# Building a Minibinder Against Phosphoesterase from Shouchella

Target, phosphoesterase from Shouchella (possibly one domain of it): MKVLIVSDSHGWQAPLQQVIERHAEEVEQMIHVGDSQLPADAEALLGVHTVAGNCDMPAEFVQERLLTWENVQVWVTHGHLYGVKKSCQTLVAAAKGKGVPVVVYGHTHVAISEMVDGVLCINPGSIRLPRGYEHGTYCIVDVNEGAIAVCYFTIEGRVVEEMSRTFSL

Binder, the 65-residue starting design: RSMSREYFLYMLKKAKYGGLDLEELKDVIINYLEQQGADEELFEFFMGIEDDEELKEEFERLLNQ

The two are predicted to dock like this:
Amino acid sequence: MKVLIVSDSHGWQAPLQQVIERHAEEVEQMIHVGDSQLPADAEALLGVHTVAGNCDMPAEFVQERLLTWENVQVWVTHGHLYGVKKSCQTLVAAAKGKGVPVVVYGHTHVAISEMVDGVLCINPGSIRLPRGYEHGTYCIVDVNEGAIAVCYFTIEGRVVEEMSRTFSL
Amino acid sequence: RSMSREYFLYMLKKAKYGGLDLEELKDVIINYLEQQGADEELFEFFMGIEDDEELKEEFERLLNQ
């Protein structure tokens, strides 16, 4: 199962749409992790599981989603309600309290995937305003029988091998 | 697409209550300036503001024009 994950596109509808269209026939699920700064009916978000970030109107999107990758439960939240700019401690504690092995978040604009206290934390970085890297990014997750491969891309579609990692749950 | 005046007023209000930091508010302002077809001088003016309260005040003036 392949999943496209994008975040923090901050009003860049055309580049966001290009990323989505590039992978739409390849992936089974698409997620936008918040701060799209678009209305809920934006064409770029059609068929995309979207959550609200801190720069979104609260009436446009739900705050959180619970999704399934094969038999794996995934919690999707922008992360701004969980202090992720300071640390992932509150986010990870909340994921453990929910019994969810995977959390997808954004807000920091830092592309990173890491196992923290038994919870896989995936941040696709920012489409528009990257931090800690010079290019906008997104990721594709390939889920196969408990192996989770996270592959990062620049917004132009170039693989970022140094950020790409595989995890076993 | 074009964001409503209601969106920008809501985000300014949110920033006044500490719901947006300096960078987040600058990002909202960038979207407004792009939507208005602002020139480079106006863009550079807002992006050069380092004081949080000054940024809120200048954006409020702009929205009320």

Every structure and every binding outcome below was computed from modelled complexes; nothing was measured in a laboratory.

## Y7→W

The first variant changed one residue of the starting design. Y7 sits on the binder's helix 1, where its side chain hydrogen-bonded to the target's Q37 and to the backbone of the target's C55, and its ring lay against M57. The swap to tryptophan kept an aromatic ring but made it larger and removed the hydroxyl.

Versus the best design so far, Y7→W was predicted to bind worse, so Y7 stayed. The model did not settle on a position for W7, so its contacts cannot be read. A plausible reason is that tryptophan lacks the tyrosine hydroxyl and is bulkier.

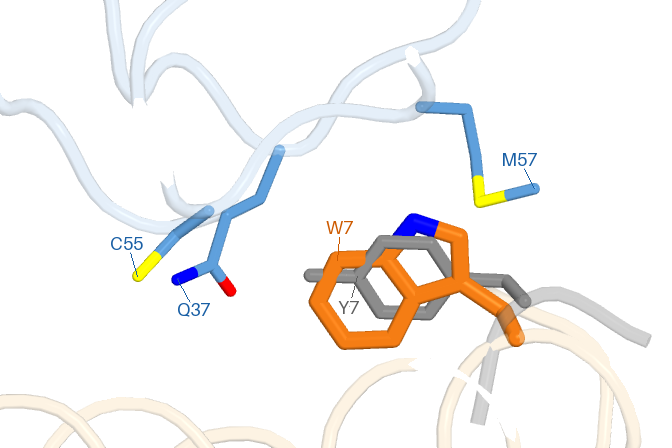
Close-up of Y7→W with the target's Q37, C55 and M57; the old side chain is gray, the new one orange and the target's residues blue. Throughout, dashed lines are the polar contacts of just the one model drawn; the description keeps to bonds found in a majority of the models.

## E24→D

E24, on the binder's helix 2, had mixed surroundings. It formed a salt bridge with the target's K85, hydrogen-bonded to N54 and touched C55, but it also sat near D35, another negative charge. The swap to aspartate kept the acid and shortened the side chain.

Binding to the target was examined for the E24→D variant, and the computed result was a large gain over the best design so far. D24 was carried forward. It kept the hydrogen bond to N54 and the salt bridge with K85, while the close approach to D35 and the contact with C55 were no longer seen. Nearby, the binder's E23 gained a salt bridge with K85 and contact with R131, and D27 gained a salt bridge with R131. The shorter acid probably suits this spot because it still reaches both polar partners, with less crowding by D35 in this model.

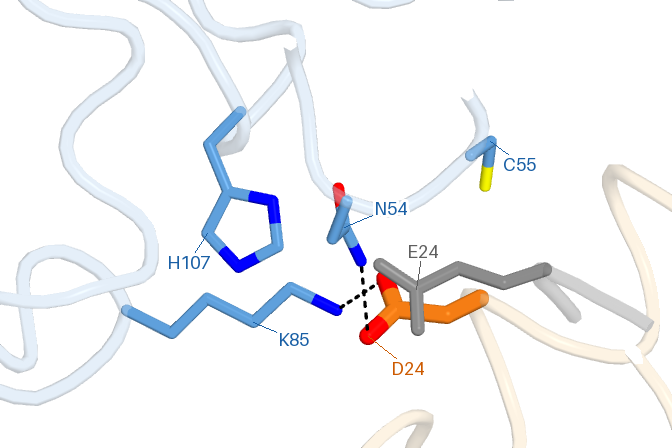
Close-up of E24→D with the target's N54, C55, K85 and H107.

## N31→V

N31 lies further along helix 2. In the best design so far, its polar side chain hydrogen-bonded to the target's Q37 and R128. Valine is similar in size but cannot form those bonds.

The N31→V variant was predicted to bind the target more avidly than the best design so far, and V31 was kept. The new side chain made only light contact with H10, G11, Q37 and R128, while the backbone of the binder's D27 gained a hydrogen bond to Q37. Two side-chain hydrogen bonds were lost, so the contacts alone don't explain the gain. One possibility is that an apolar side chain pays less than asparagine for being buried away from water.

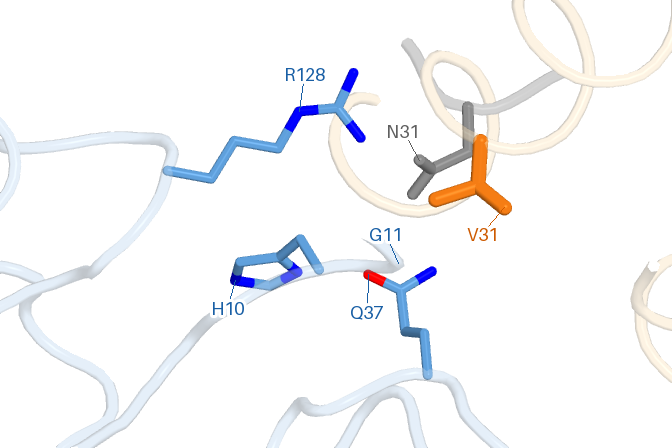
Close-up of N31→V with the target's H10, G11, Q37 and R128.

## L20→K

L20 is in the loop before helix 2, where its greasy side chain rested against the target's N54. The swap to lysine put a long, positively charged side chain there.

Versus the best design so far, L20→K was predicted to bind far worse, and L20 was retained. K20 found no lasting contact with the target, and the binder's D27 now sat close to D35, a like charge. The likely cost was the loss of leucine's apolar contact, with nothing gained by the new charge.

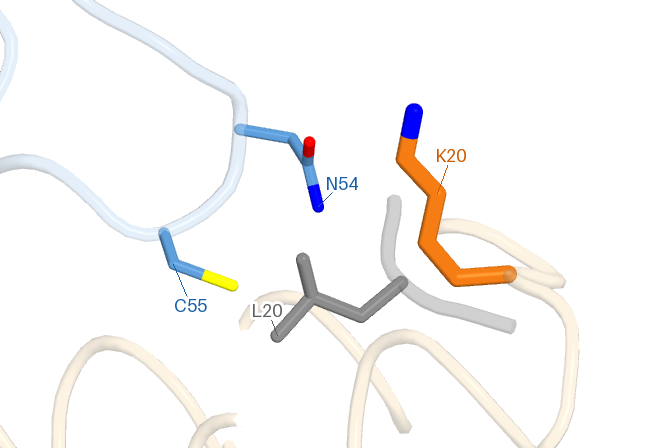
Close-up of L20→K with the target's N54 and C55.

## D51→S

D51 is in a binder loop and had no steady contact with the target. Serine is smaller and uncharged.

Binding to the target was examined for the D51→S variant, and the computed result was parity with the best design so far. The swap was not carried forward. S51 made no steady contact either, which fits a position that lies away from the interface.

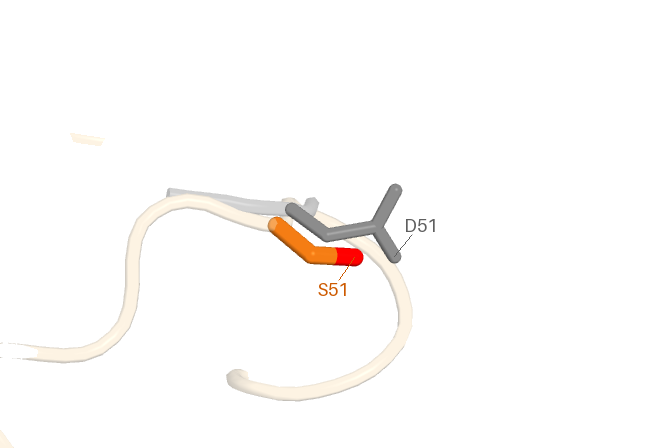
Close-up of D51→S, with no target residue close enough to be drawn.

## Y7→F, Y10→N, D24→S, V28→A

This variant changed four contact residues at once, two on each of the first two helices. Y7 held its hydrogen bonds to Q37 and the backbone of C55 and its contact with M57. Y10 lay against M57 and P58. D24 bonded to N54 and K85, and V28 touched C55. The swaps removed a hydroxyl, an aromatic ring, a negative charge and some apolar bulk, in that order.

The four-swap variant was predicted to bind the target far less avidly than the best design so far, and none of its swaps was kept. None of the four new side chains could be placed with confidence. Losing so much matched chemistry together is a reasonable explanation, but the variant can't show which swap did the most harm.

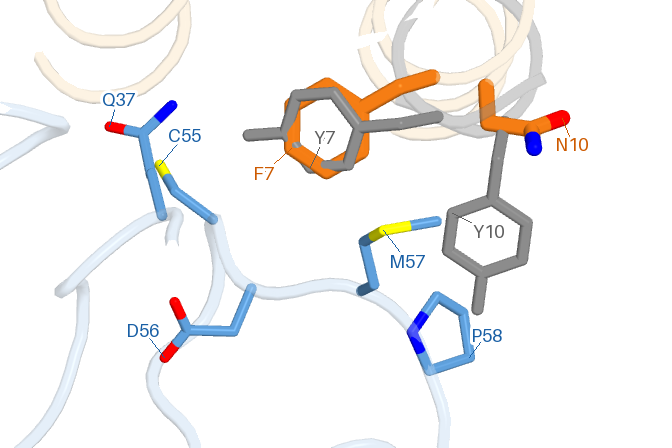
Close-up of Y7→F and Y10→N with the target's Q37, C55, D56, M57 and P58.

## D39→S

D39 is another loop residue of the binder with no steady target contact. As at position 51, serine replaced a charged side chain with a small neutral one.

Versus the best design so far, D39→S was predicted to bind equally well, and D39 stayed in place. S39 also made no steady contact, so the target probably does not sense this position directly.

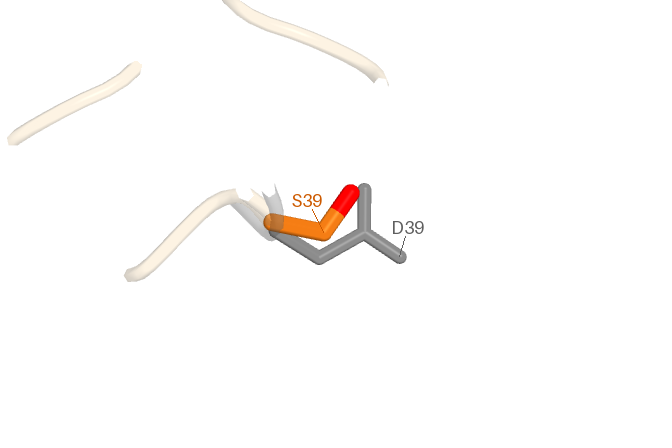
Close-up of D39→S, with no target residue close enough to be drawn.

## K14→H

K14, on helix 1, reached the target with its side chain, hydrogen-bonding to the backbone of N54. Histidine is shorter and carries less positive charge at neutral pH.

Binding to the target was examined for the K14→H variant, and the computed result was parity with the best design so far, which kept K14. H14 made only slight contact with N54. The lysine's hydrogen bond therefore seems to have contributed little, perhaps because it lay at the end of a long, flexible side chain.

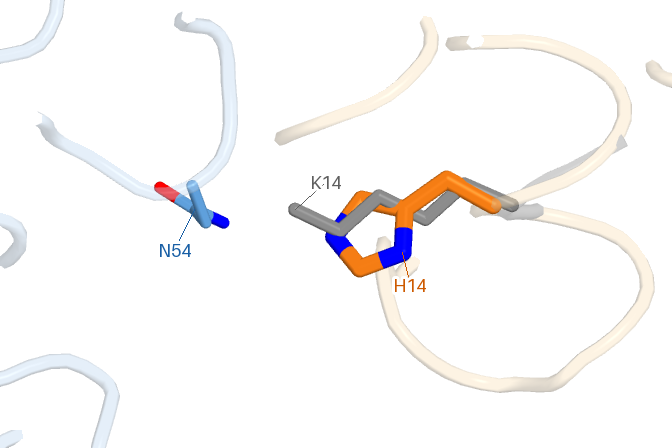
Close-up of K14→H with the target's N54.

## V31→A

V31, brought in earlier on helix 2, touched the target's H10, G11, Q37 and R128 only lightly. Alanine is also apolar but smaller.

The V31→A variant was predicted to bind the target far less avidly than the best design so far, and V31 remained. A31 still brushed H10, Q37 and R128, but not G11. The binder's Y7 gained contact with Q37, while the backbone hydrogen bond from D27 to Q37 disappeared. Alanine may simply fill too little space here, though such modest changes in contact don't fully account for so large a predicted loss.

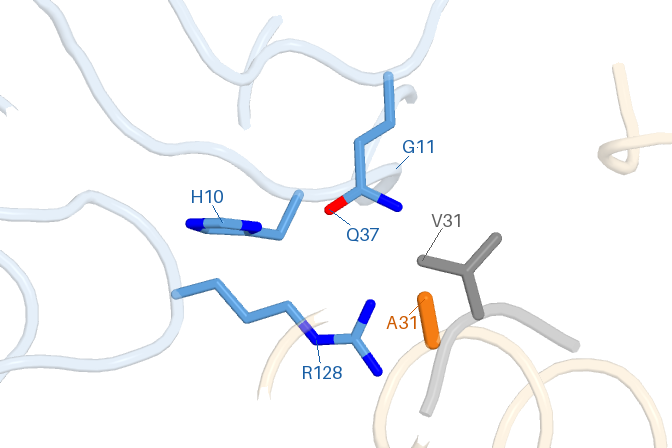
Close-up of V31→A with the target's H10, G11, Q37 and R128.

## L20→V, D21→E, E23→F, E34→F

Here the swaps ran from the loop into helix 2. L20 rested on the target's N54. D21 formed a salt bridge with K85, E23 paired with both K85 and R131 and lay against the latter, and E34 formed a salt bridge with R128. Valine trimmed the leucine, glutamate lengthened the aspartate, and two phenylalanines replaced acids.

Versus the best design so far, this combination was predicted to bind far worse, and all four original residues stayed. None of the new side chains had a dependable position in the model. The two phenylalanines removed negative charges that had faced positive target residues, a likely part of the problem, but the swaps were not separated.

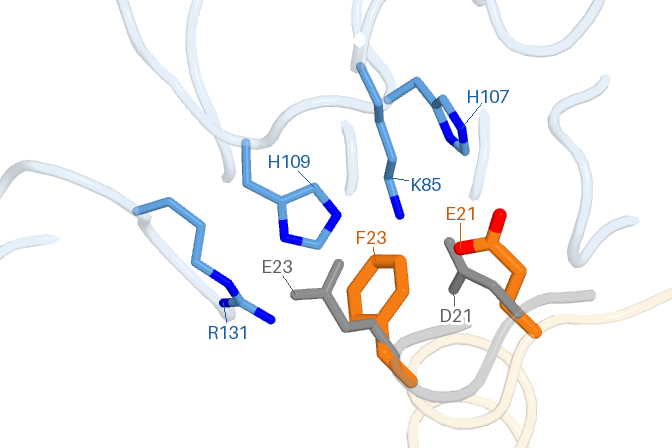
Close-up of E23→F and D21→E with the target's K85, H107, H109 and R131.

## M3→R, K14→S, D27→A, Q36→T

M3, in the loop ahead of helix 1, lay against the target's Q37 and L38. K14 hydrogen-bonded to the backbone of N54. D27, on helix 2, touched H10 and L129, and its backbone hydrogen-bonded to Q37. Q36, at the far end of that helix, had no steady contact. The variant put arginine at 3, serine at 14, alanine at 27 and threonine at 36.

Binding to the target was examined for this four-swap variant, and the computed result was a gain over the best design so far. All four swaps were carried forward. R3 formed a salt bridge with E60, hydrogen-bonded to the backbone of L38 and lay against L38 and P39. A27 kept its contact with H10 and the backbone hydrogen bond to Q37, while S14 and T36 had no steady contact. Elsewhere in the binder, Y7 gained contact with Q37, L20 with C55, and the backbone of G19 a hydrogen bond to N54; E23 lost its salt bridge with K85. Arginine's positive charge facing E60 is the clearest candidate for the gain, but the credit belongs to the set.

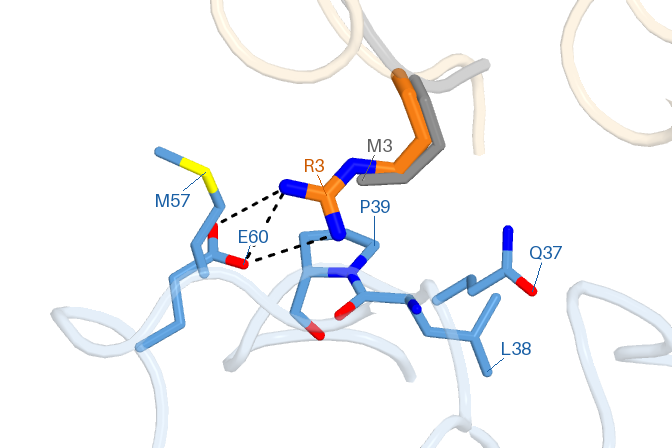
Close-up of M3→R with the target's Q37, L38, P39, M57 and E60.

## R3→S, D21→M, E23→A, V31→L

This variant revisited the new R3, with its bonds to E60 and the backbone of L38 and its contact with L38 and P39. It also changed D21, which formed a salt bridge with K85; E23, now only grazing R131; and V31, in light contact with H10, G11 and Q37. Their replacements were serine, methionine, alanine and leucine.

The variant was predicted to bind the target far less avidly than the best design so far, and its swaps were dropped. S3 kept only a hydrogen bond, to the backbone of Q37. M21 and A23 had no steady contact, and L31 lay against Q37. The binder's E6 gained contact with M57 and D24 with C55, but D24 lost its salt bridge with K85, L20 its contact with C55 and G19 its backbone hydrogen bond. The loss of charge pairing with E60 and K85 probably mattered, although the share of each swap is unknown.

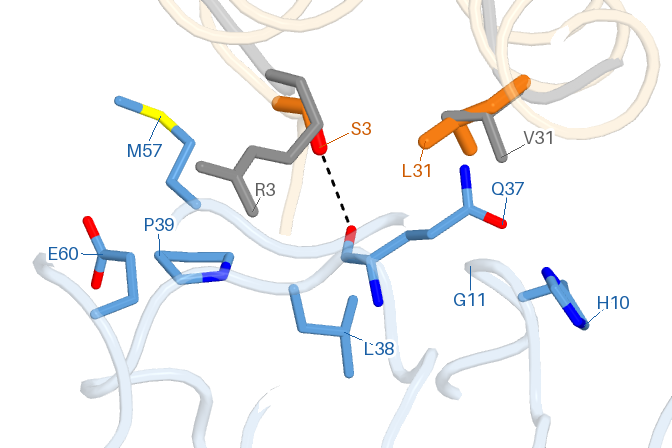
Close-up of R3→S and V31→L with the target's H10, G11, Q37, L38, P39, M57 and E60.

## Y10→L, L20→T, D24→W, A27→T

Y10 lay against the target's M57 and P58, and L20 against N54 and C55. D24 bonded to N54 and K85, though it was again near D35. A27 touched H10, with its backbone bonded to Q37. The swaps brought in leucine, threonine, tryptophan and threonine.

Versus the best design so far, this combination was predicted to bind far worse, and nothing was carried forward. The model gave no reliable placement for any of the four new side chains. Tryptophan cannot replace aspartate's charge opposite K85, which may be part of the reason, but the swaps came together.

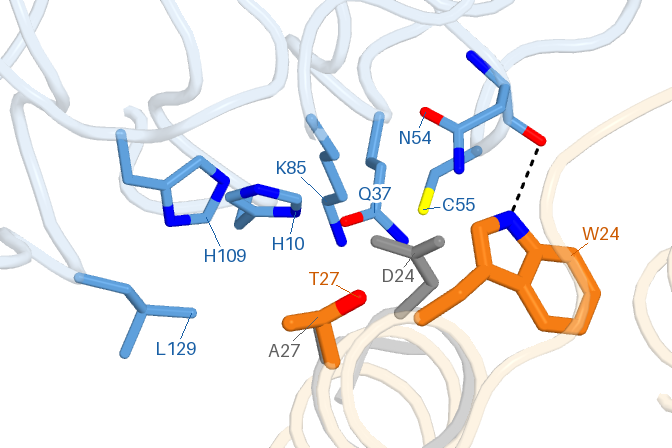
Close-up of D24→W and A27→T with the target's H10, Q37, N54, C55, K85, H109 and L129.

## Y10→L

This variant tested one of those swaps alone. Y10, on helix 1, touched the target's M57 and P58; leucine is apolar but has no aromatic ring.

Binding to the target was examined for the Y10→L variant, and the computed result was parity with the best design so far. Y10 was kept. L10 still lay against M57 but no longer against P58, and the binder's R3 and M11 lost their contacts with L38 and D56. Contact with M57 seems to need an apolar surface more than a ring.

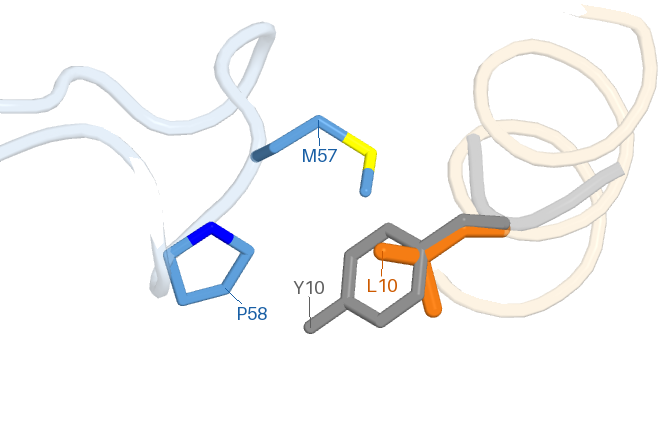
Close-up of Y10→L with the target's M57 and P58.

## L20→Y

L20, in the loop, touched the target's N54 and C55. Tyrosine is larger and adds a ring and a hydroxyl.

The L20→Y variant was predicted to bind the target less avidly than the best design so far, so L20 stayed. Y20 lay against N54 and its side chain hydrogen-bonded to that residue's backbone, but contact with C55 was lost, as was the backbone hydrogen bond from the binder's G19 to N54. The added hydrogen bond apparently did not repay those losses, perhaps because tyrosine is too large for this spot.

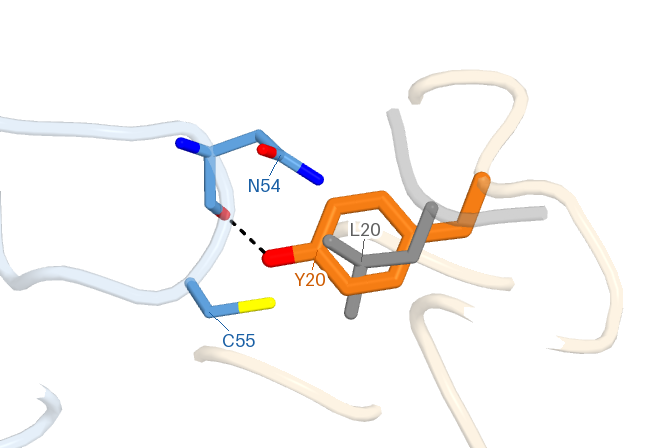
Close-up of L20→Y with the target's N54 and C55.

## R3→L, L20→P, A27→N, L42→E

R3 held its salt bridge with E60, its hydrogen bond to the backbone of L38 and its contact with L38 and P39. L20 touched N54 and C55, and A27 touched H10 while its backbone bonded to Q37. L42, on helix 3, had no steady target contact. They became leucine, proline, asparagine and glutamate.

Versus the best design so far, this combination was predicted to bind far worse, and it was set aside. L3 lay against Q37, L38 and P39 but could not pair with E60. P20 only grazed N54, N27 kept both of A27's contacts, and E42 touched nothing steadily. The binder's V31 gained contact with Q37, while Y7 lost its own there and G19 lost its backbone hydrogen bond. The missing charge at 3 and the weakened contact at 20 are likely contributors that this variant cannot separate.

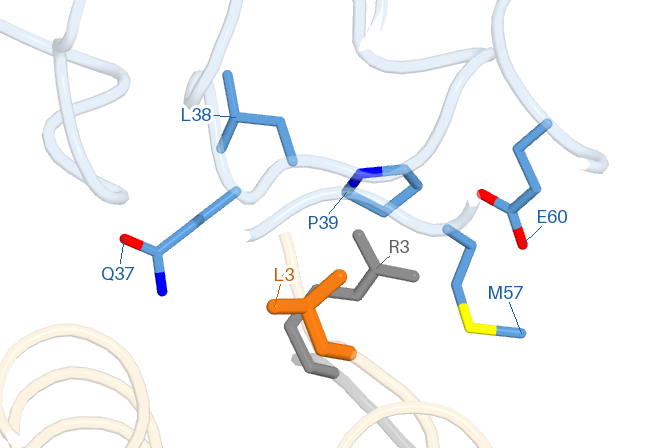
Close-up of R3→L with the target's Q37, L38, P39, M57 and E60.

## Y10→V

Y10 again started from its contacts with the target's M57 and P58. Valine is apolar and smaller than either tyrosine or leucine.

Binding to the target was examined for the Y10→V variant, and the computed result was parity with the best design so far, which kept Y10. V10 touched M57 but not P58, and the binder's M11 lost contact with D56. As with leucine, a modest apolar side chain appears to be enough here.

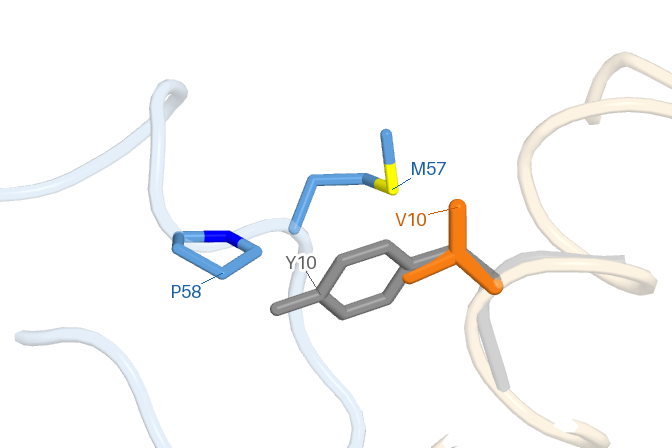
Close-up of Y10→V with the target's M57 and P58.

## The best design overall

The overall best was the variant that introduced M3→R, K14→S, D27→A and Q36→T on top of E24→D and N31→V. It was predicted to bind far better than the starting design.

Binder, the best design overall: RSRSREYFLYMLKSAKYGGLDLEDLKAVIIVYLEQTGADEELFEFFMGIEDDEELKEEFERLLNQ

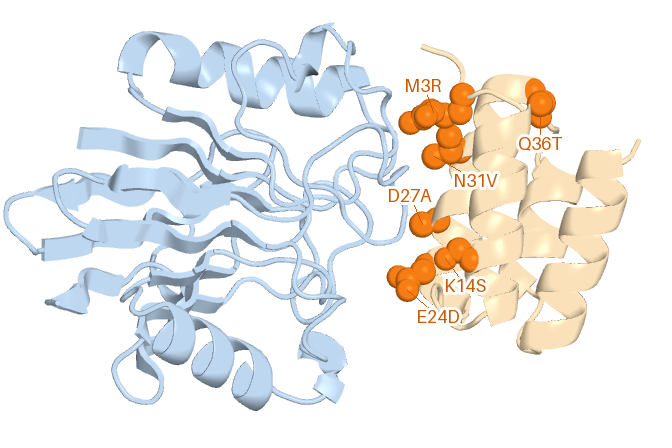
The whole final complex, with the target pale blue, the binder pale orange, and the side chains that differ from the start shown as orange spheres.

## What this target wants from a binder

The predictions favor negative charge on the binder opposite the target's K85 and R128. D21 and D24 serve K85, and E34 serves R128. At position 24, the shorter aspartate was strongly preferred to glutamate. Variants that removed these acids fared far worse, though always alongside other swaps.

They also favor positive charge at position 3, near E60. Arginine arrived there as part of a successful set, and both later sets that removed it did far worse, so the case is suggestive rather than isolated.

On helix 1, tyrosine at 7 is the safest choice: it can bond to Q37 and the backbone of C55 while touching M57, and tryptophan was predicted to be worse. Position 10 is more forgiving, since leucine and valine matched tyrosine by keeping contact with M57. Asparagine appeared there only within a failing set.

Leucine is favored at position 20, beside N54 and C55; lysine was far worse and tyrosine worse. Position 31 favors valine over both asparagine and alanine, while leucine was tried only in a poor combination. At 27, alanine came in with a successful set, so its own value is unproven.

Positions 39 and 51 tolerated serine, and 14 tolerated histidine, so they are poor places to look for large gains. What the predictions most clearly advise against is a lysine at 20, shrinking 31 to alanine, and rebuilding several contact positions at once without testing the swaps singly.